# Reading a nanobody interface on 7,8-dihydroneopterin aldolase

The target is 7,8-dihydroneopterin aldolase from Cyanophyceae: MDELVVRGIRAYGYTGFFDAEQELGQWFEVDMRVWVDLQPAGTSDQLGDTLDYSQAVQVVQTGIRQSRFRTIERLAADLCDRLFQHFPSLSELELTLRKLAPPIPDFSGDVSLVLRRSRP

The starting binder is a 119-residue nanobody (VHH): QVKLQESGGGLVQPGESLTLSCAVSVRLSDFNDMGWYRQAPGKQREMVASINKNGFKIYLDSVKGRFTVSRDNTKNTVKLQMNSLKPEDTAIYYCNAILETGYGANQYWGQGTQVTVSS

Predicted complex (target, then binder):
């Protein structure tokens, strides 16, 4: 099974455990991997035979902007649900969600969650 | 300042249609996401329809095929066409807009307009 990868999906959102995170917000970044059979699209040259990644980016961006969860686990799960809802043919995806400004003293890195889901 | 003003709500019978309109006091083209939320008594506010600045639309599953969101950047309005209305669509409908900047995201709400579908 072939994979399609989209990296660097950024949007500003208010998901966070602390009240200050929900009030001030932060940038989130998402990478996604979907497993699809690309052979029909490679043979037919038809958009209906591939996942429209521009729509996937917009689903994720809108999901981040509209959400105000307490945990990145809940946000990542919600983003997966939105993607499955929008793309009926999508059966499996891996989503990496990064919190780009974690409120951890003296820490200059990021916090990320990798979530793998199959359509229920 | 950014102001959103809804209109078009009212009382209708099942199967009828309504068009909600949201007048926005600034340029619509600046907003990342615009759309409509609704809140029924005793329930949480839920997104009904969303349209981004590229025209990409997202709908709540239960309204898909019945409702259509659109925007007119020239008239600074966002509309929700609601067809085949059902009693479960009864709620206060709120216009919403999100402006993402380099420093944050501002979210703006209208005051709401009541839609009642008689049972």
């Amino acid at each position: 099974m072939d994979e399609l990868v989209v990296r660097g999906i950024r949007a500003y959102g208010y998901t966070g455990f602390f009240d200050a995170e929900q009030e001030l917000g932060q940038w989130f970044e998402v990478d996604m991997r979907v497993w699809v059979d690309l052979q029909p699209a490679g043979t037919s040259d038809q958009l209906g035979d591939t996942l429209d990644y521009s729509q996937a980016v917009q689903v994720v961006q809108t999901g981040i902007r509209q959400s105000r969860f307490r945990t990145i686990e809940r946000l990542a799960a919600d983003l997966c649900d939105r993607l499955f809802q929008h793309f009926p043919s999508l059966s499996e995806l891996e989503l990496t969600l990064r919190k780009l400004a974690p409120p951890i003293p003296d820490f200059s890195g990021d916090v990320s969650l990798v979530l793998r889901r199959s359509r229920p | 300042q950014v102001k959103l003003q809804e209109s078009g709500g009212g009382l209708v019978q099942p199967g009828e249609s309504l068009t909600l309109s949201c007048a926005v006091s600034v340029r619509l083209s600046d907003f990342n996401d615009m759309g409509w939320y609704r809140q029924a008594p005793g329930k949480q506010r839920e997104m009904v329809a969303s349209i981004n600045k590229n025209g990409f639309k997202i709908y709540l599953d239960s309204v898909k095929g019945r409702f259509t969101v659109s925007r007119d950047n020239t008239k600074n309005t966002v509309k929700l066409q609601m067809n085949s209305l059902k009693p479960e669509d009864t709620a206060i409908y709120y216009c919403n807009a999100i402006l993402e900047t380099g420093y944050g995201a501002n979210q703006y709400w209208g005051q709401g307009t009541q839609v009642t579908v008689s049972s």

Residues are numbered sequentially along each chain, not by an antibody scheme. All structures and binding effects here come from a prediction model, and none from laboratory measurement.

The site has a helical part, including target Q55, Q58, V59, T62, R65, Q66, Q85 and H86. Beside it lie target Y12 and W27, in strands, and Y14, in a loop. In the starting design, the binder's CDR1 meets T62 and R65, while CDR2 lies along the helical surface. CDR3 reaches from R65 and Q66 to the aromatic residues, with binder E100 forming a salt bridge to R65. The framework touches Q85.

## 1. K57T

Problem: What happens when the binder's CDR2 lysine becomes a short, neutral threonine?

Solution: Predicted binding is essentially unchanged. Neither K57 nor T57 keeps a steady contact with the target, so the lost charge probably has little to act on. The starting design is kept.

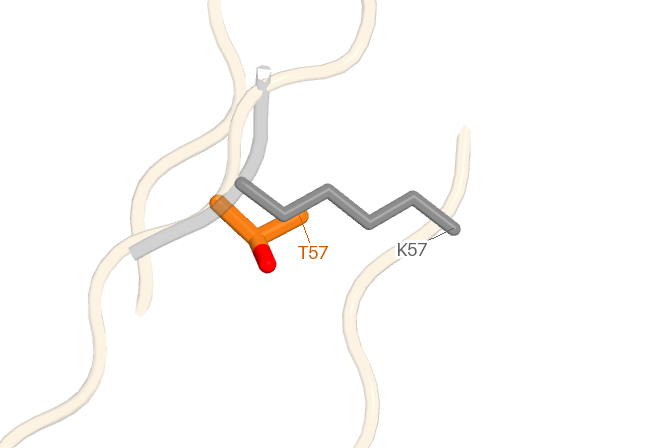
K57T, with no target residue near enough to draw; close-ups show the old side chain in gray, the new one in orange and target residues in blue. The close-ups each come from a single predicted structure, whose polar contacts are dashed; the text counts only contacts that most of the models share.

## 2. N32Y

Problem: How does the binder respond to tyrosine in place of this CDR1 asparagine?

Solution: The mutant is much less likely to bind, by the model. Binder N32 rests against target R65, but with Y32 the model cannot place the binder reliably. An aromatic ring can stack against arginine in principle, yet here it may be too bulky for the space.

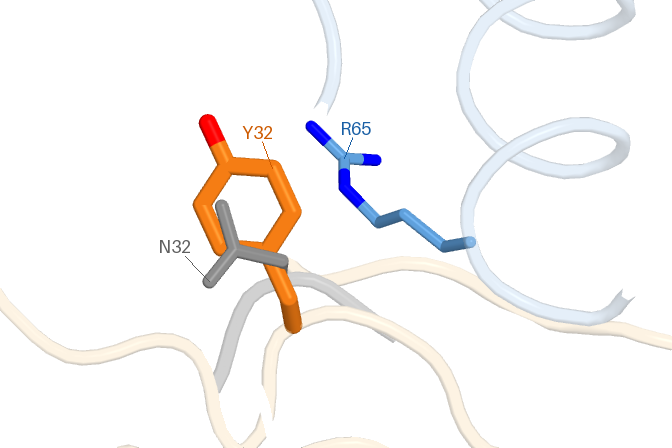
N32Y in the binder, shown with target R65.

## 3. F56S

Problem: What follows from replacing a CDR2 phenylalanine with small, polar serine?

Solution: Binding is predicted to be far weaker. Binder F56 lies across target Q55, Q58, V59 and H86, whereas the serine mutant has no dependable bound arrangement. A plausible inference is that this position needs some nonpolar surface, which serine hardly supplies.

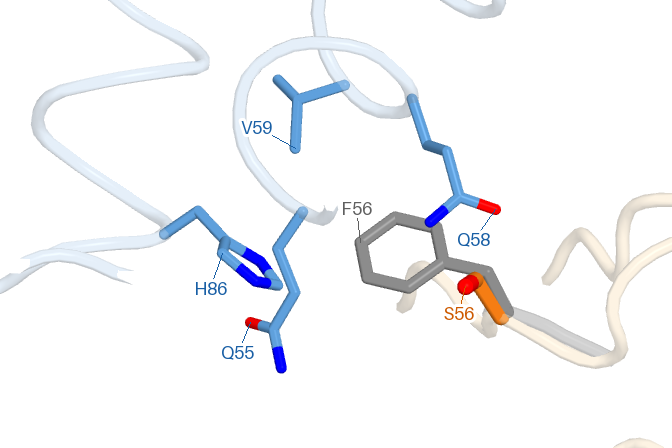
F56S in the binder, shown with target Q55, Q58, V59 and H86.

## 4. I98R

Problem: What is the effect of exchanging a CDR3 isoleucine for arginine?

Solution: By the model, binding becomes much less likely. Binder I98 nestles against target R65 and Q66, and no trustworthy complex emerges with R98. The longer side chain may fit poorly, and its positive charge next to R65 could add repulsion.

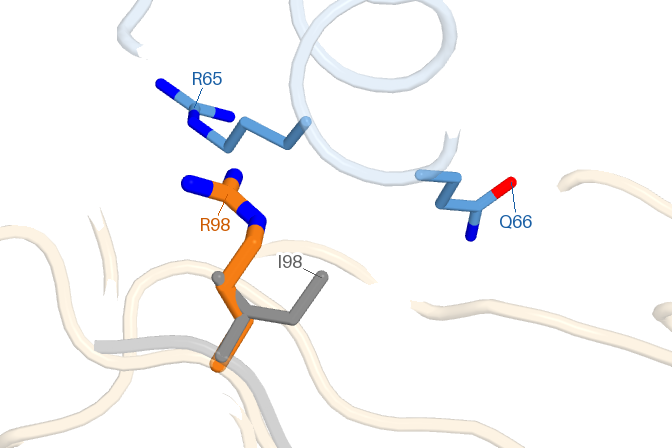
I98R in the binder, shown with target R65 and Q66.

## 5. N32W

Problem: How does tryptophan fare at position 32 of the binder's CDR1?

Solution: This mutant is predicted to bind far more weakly. As with tyrosine, the model finds no convincing placement, so it gives no clear picture of what replaces the asparagine's contact with target R65. Both aromatic results suggest limited room here, although smaller replacements are untested.

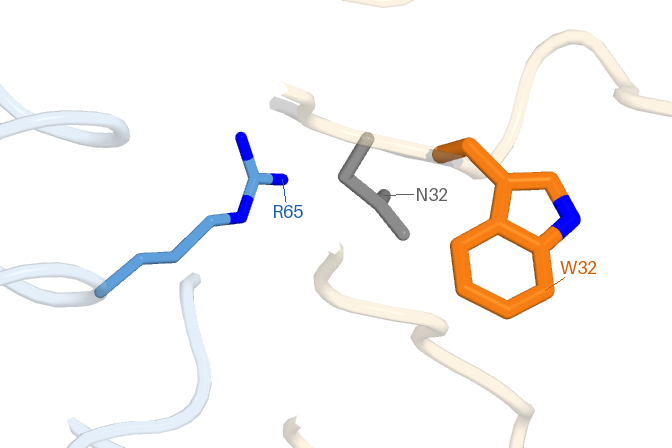
N32W in the binder, shown with target R65.

## 6. Q107H

Problem: What happens when a glutamine late in CDR3 becomes histidine?

Solution: The mutant is predicted to bind much more tightly. Binder Q107 has no lasting contact with the target, while H107 hydrogen-bonds to the backbone of target R65 and leans against Q66. The ring is less flexible than glutamine and may hold a hydrogen-bonding nitrogen in a better position.

Contacts also shift elsewhere. The backbones of binder G102 and Y103 gain hydrogen bonds to target W27 and Y12, respectively, and framework K64 gains one to the backbone of target Q85. Binder D61 loses its hydrogen bond to Q85, and A105 no longer packs against target Y14. The benefit may therefore come partly from a reseated CDR3. Q107H is carried forward as the best design so far.

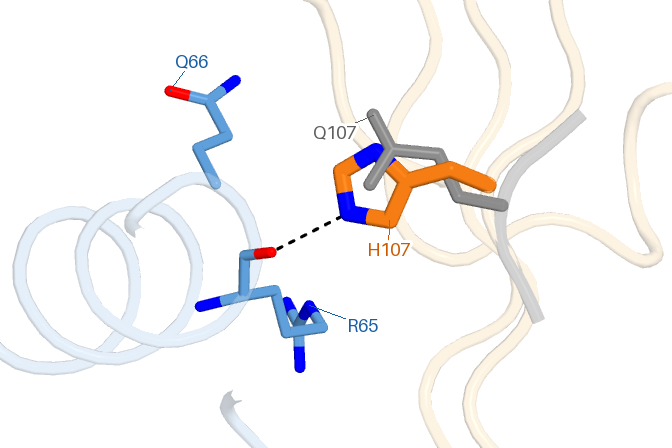
Q107H in the binder, shown with target R65 and Q66.

## 7. F56V

Problem: With H107 in place, what does valine do at CDR2 position 56?

Solution: Predicted binding becomes tighter. Binder V56 keeps the phenylalanine's contact with target Q58 but gives up Q55, V59 and H86, while nearby binder N54 now settles against Q58.

The ring's broad reach thus appears dispensable. Unlike serine, which was tried before Q107H, valine remains nonpolar, and its compactness may let the loop sit more comfortably. The best design so far is now F56V/Q107H.

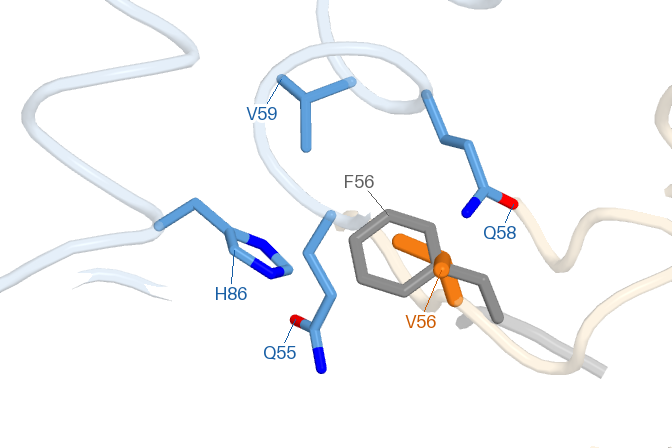
F56V in the binder, shown with target Q55, Q58, V59 and H86.

## 8. Y59T

Problem: What comes of shrinking this CDR2 tyrosine to threonine?

Solution: The model sees about the same likelihood of binding. Binder Y59 only grazes target Q85, and T59 makes no consistent contact. Such a marginal touch seems to contribute little, and the substitution is not kept.

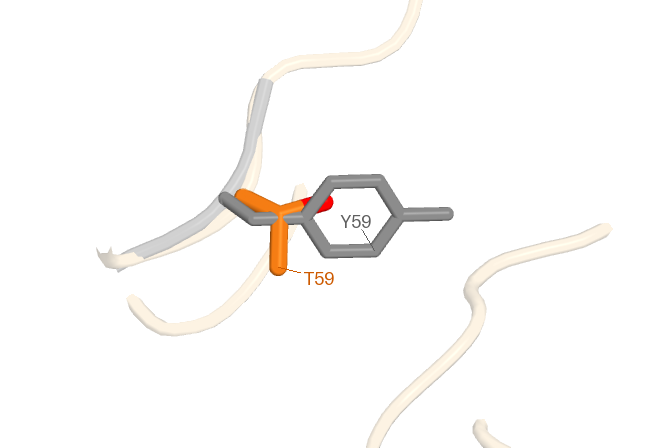
Y59T in the binder, with no target residue near enough to draw.

## 9. V56L

Problem: How does the larger leucine compare with valine at binder position 56?

Solution: The two are predicted to bind about equally well. Binder V56 touches only target Q58, while L56 also reaches Q55, V59 and H86, as phenylalanine did. Meanwhile, the backbone hydrogen bond from binder Y103 to target Y12 disappears. These changes may offset each other, or both may be minor. A wider footprint brings no predicted gain, and valine stays.

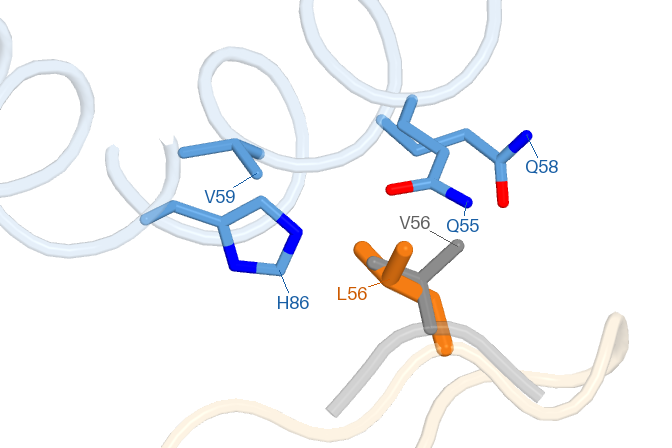
V56L in the binder, shown with target Q55, Q58, V59 and H86.

## 10. D33L

Problem: What happens when a CDR1 aspartate becomes leucine, similar in shape but nonpolar?

Solution: The mutant is far less likely to bind, by the model. Binder D33 sits against target T62, hydrogen-bonds to it and forms a salt bridge with R65. Leucine can make neither polar interaction, and the model no longer settles on a bound position. The carboxylate probably anchors CDR1 to this helix.

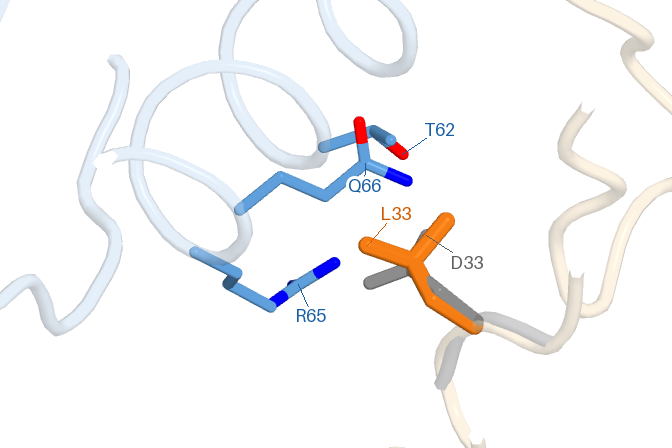
D33L in the binder, shown with target T62, R65 and Q66.

## 11. I98L

Problem: What is the effect of swapping isoleucine 98 in CDR3 for its isomer, leucine?

Solution: Much weaker binding is predicted. Binder L98 still touches target R65 and Q66, as I98 does. However, binder H107 loses its hydrogen bond to the R65 backbone, and D61 loses contact with target Q85.

Moving the branch point may disturb how the neighbouring residues sit. Together with I98R, this suggests that the position depends on isoleucine's particular shape, and that being hydrophobic is not enough.

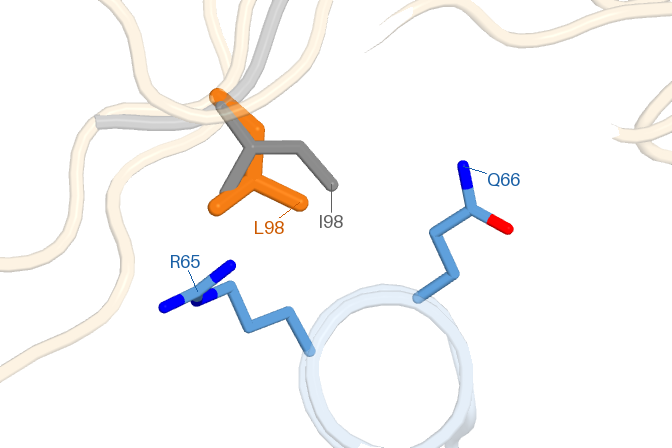
I98L in the binder, shown with target R65 and Q66.

## 12. S50P

Problem: How does the binder fare with proline replacing this CDR2 serine?

Solution: The model makes binding much less likely. Binder S50 hydrogen-bonds to target Q66, whereas P50 merely presses against Q66 and T62. In the framework, binder Y37 gains a hydrogen bond to the Q66 backbone and M47 meets target Q66 and R82, while D61 leaves Q85.

CDR3 also loses the backbone hydrogen bonds from G102 to target W27 and from Y103 to target Y12. Proline lacks a hydroxyl and constrains the backbone, so it may shift the binder into a poorer fit despite the new contacts.

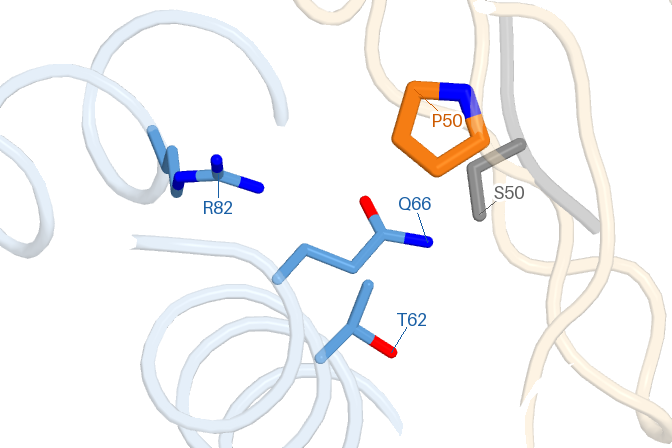
S50P in the binder, shown with target T62, Q66 and R82.

## 13. S50H

Problem: What does histidine, polar but larger than serine, do at binder position 50?

Solution: It is predicted to weaken binding greatly. Binder H50 retains a hydrogen bond to target Q66 and adds close contact with it. Binder N52 also gains packing against target Q58, and V56 against Q55.

These contacts do not explain the decline. Since proline and histidine both fare badly, serine's small size may matter as much as its hydrogen bond.

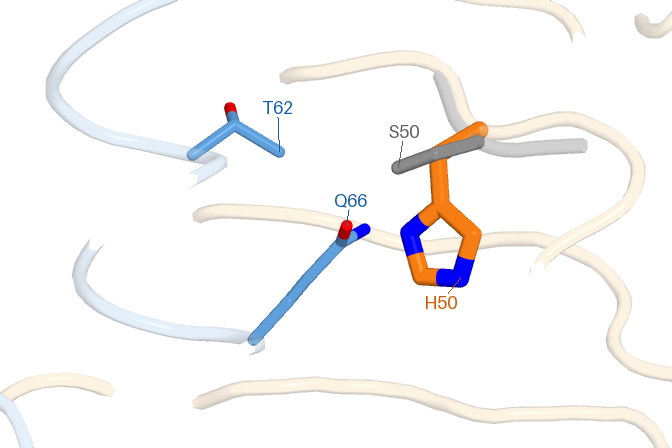
S50H in the binder, shown with target T62 and Q66.

## 14. N52D

Problem: What follows from turning a CDR2 asparagine into negatively charged aspartate?

Solution: The mutant is expected to bind far more weakly. Binder N52 hydrogen-bonds to target Q58, while D52 touches it without that bond. Binder N54 loses its own hydrogen bond to Q58 and D61 loses contact with target Q85, although V56 gains contact with target Q55.

Asparagine's amide can both donate and accept hydrogen bonds, but aspartate's carboxylate only accepts. Losing the donor probably disrupts the network around Q58.

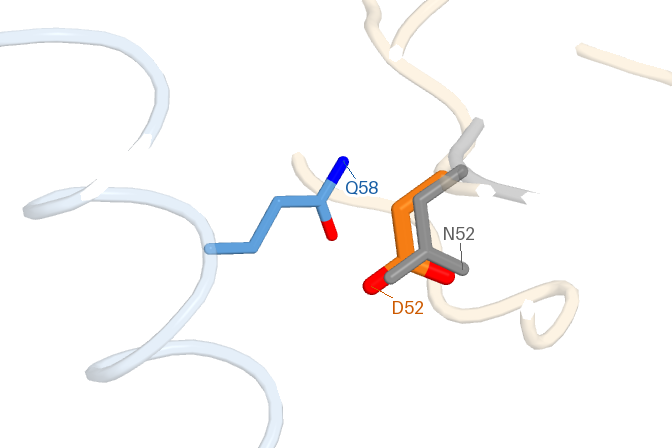
N52D in the binder, shown with target Q58.

## 15. G102R

Problem: What happens when a CDR3 glycine acquires the long, charged side chain of arginine?

Solution: Predicted binding hardly moves. Binder residue 102 hydrogen-bonds to target W27 through its backbone in both designs, which may explain the tolerance. Binder V56 gains contact with target Q55, and Y103 loses its backbone hydrogen bond to target Y12. The arginine side chain adds no contact of its own, and glycine is kept.

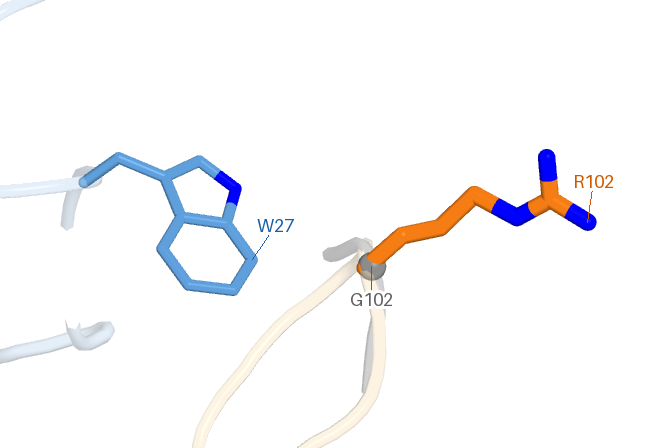
G102R in the binder, shown with target W27.

## 16. Y59N

Problem: How does asparagine compare with tyrosine at CDR2 position 59?

Solution: By the model, the mutant is about as likely to bind as the best design so far. Binder N59, like Y59, only brushes target Q85. As with threonine, the result suggests that this side chain is peripheral. Tyrosine stays.

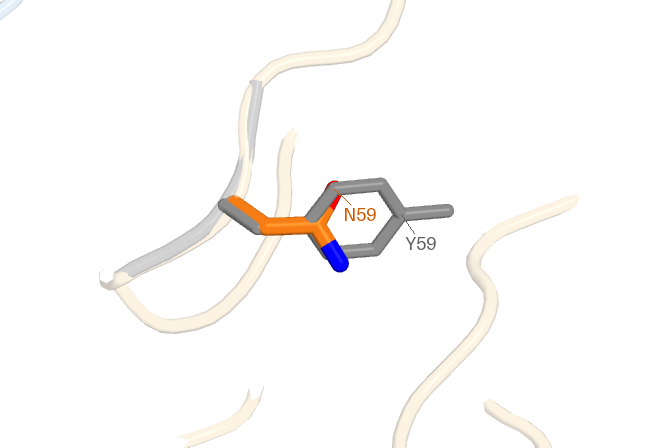
Y59N in the binder, with no target residue near enough to draw.

## The resulting design

The overall best design is F56V/Q107H. It is predicted to bind much more tightly than the starting nanobody, and the model is confident in its interface.

Its sequence is: QVKLQESGGGLVQPGESLTLSCAVSVRLSDFNDMGWYRQAPGKQREMVASINKNGVKIYLDSVKGRFTVSRDNTKNTVKLQMNSLKPEDTAIYYCNAILETGYGANHYWGQGTQVTVSS

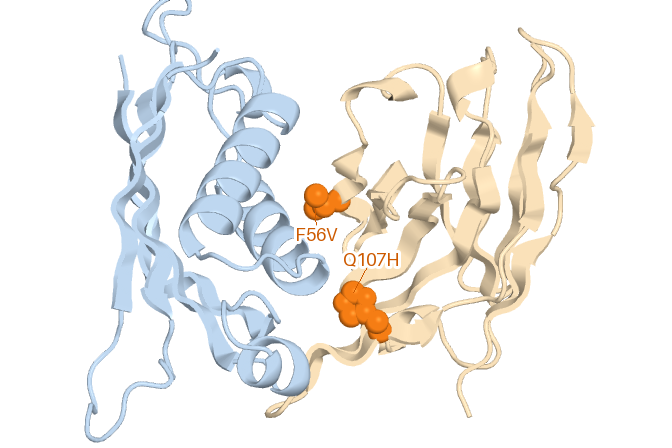
The whole final complex, with the target in pale blue, the binder in pale orange and the side chains changed by F56V/Q107H as orange spheres.

## What this target wants from a binder

Around target T62, R65 and Q66, the predictions favor closely fitted side chains. These are an acidic D33 for T62 and R65, a branched I98 against R65 and Q66, and a small, polar S50 for Q66. H107, which reaches the R65 backbone, gives the largest predicted gain. Binder E100 also pairs with R65, although no mutant tests its importance.

At target Q58, the predictions favor the neutral amide of binder N52, with N54 alongside and a nonpolar aliphatic residue at 56, either valine or leucine. Target Y12, Y14 and W27 are engaged largely through the CDR3 backbone. Binder positions 57, 59 and 102 tolerate the substitutions tried, without predicted benefit.

The predictions argue against large aromatics at binder position 32, leucine at 33, proline or histidine at 50, aspartate at 52, serine at 56, and arginine or even leucine at 98. Overall, they favor exact fit and well-placed hydrogen bonds over added contact alone.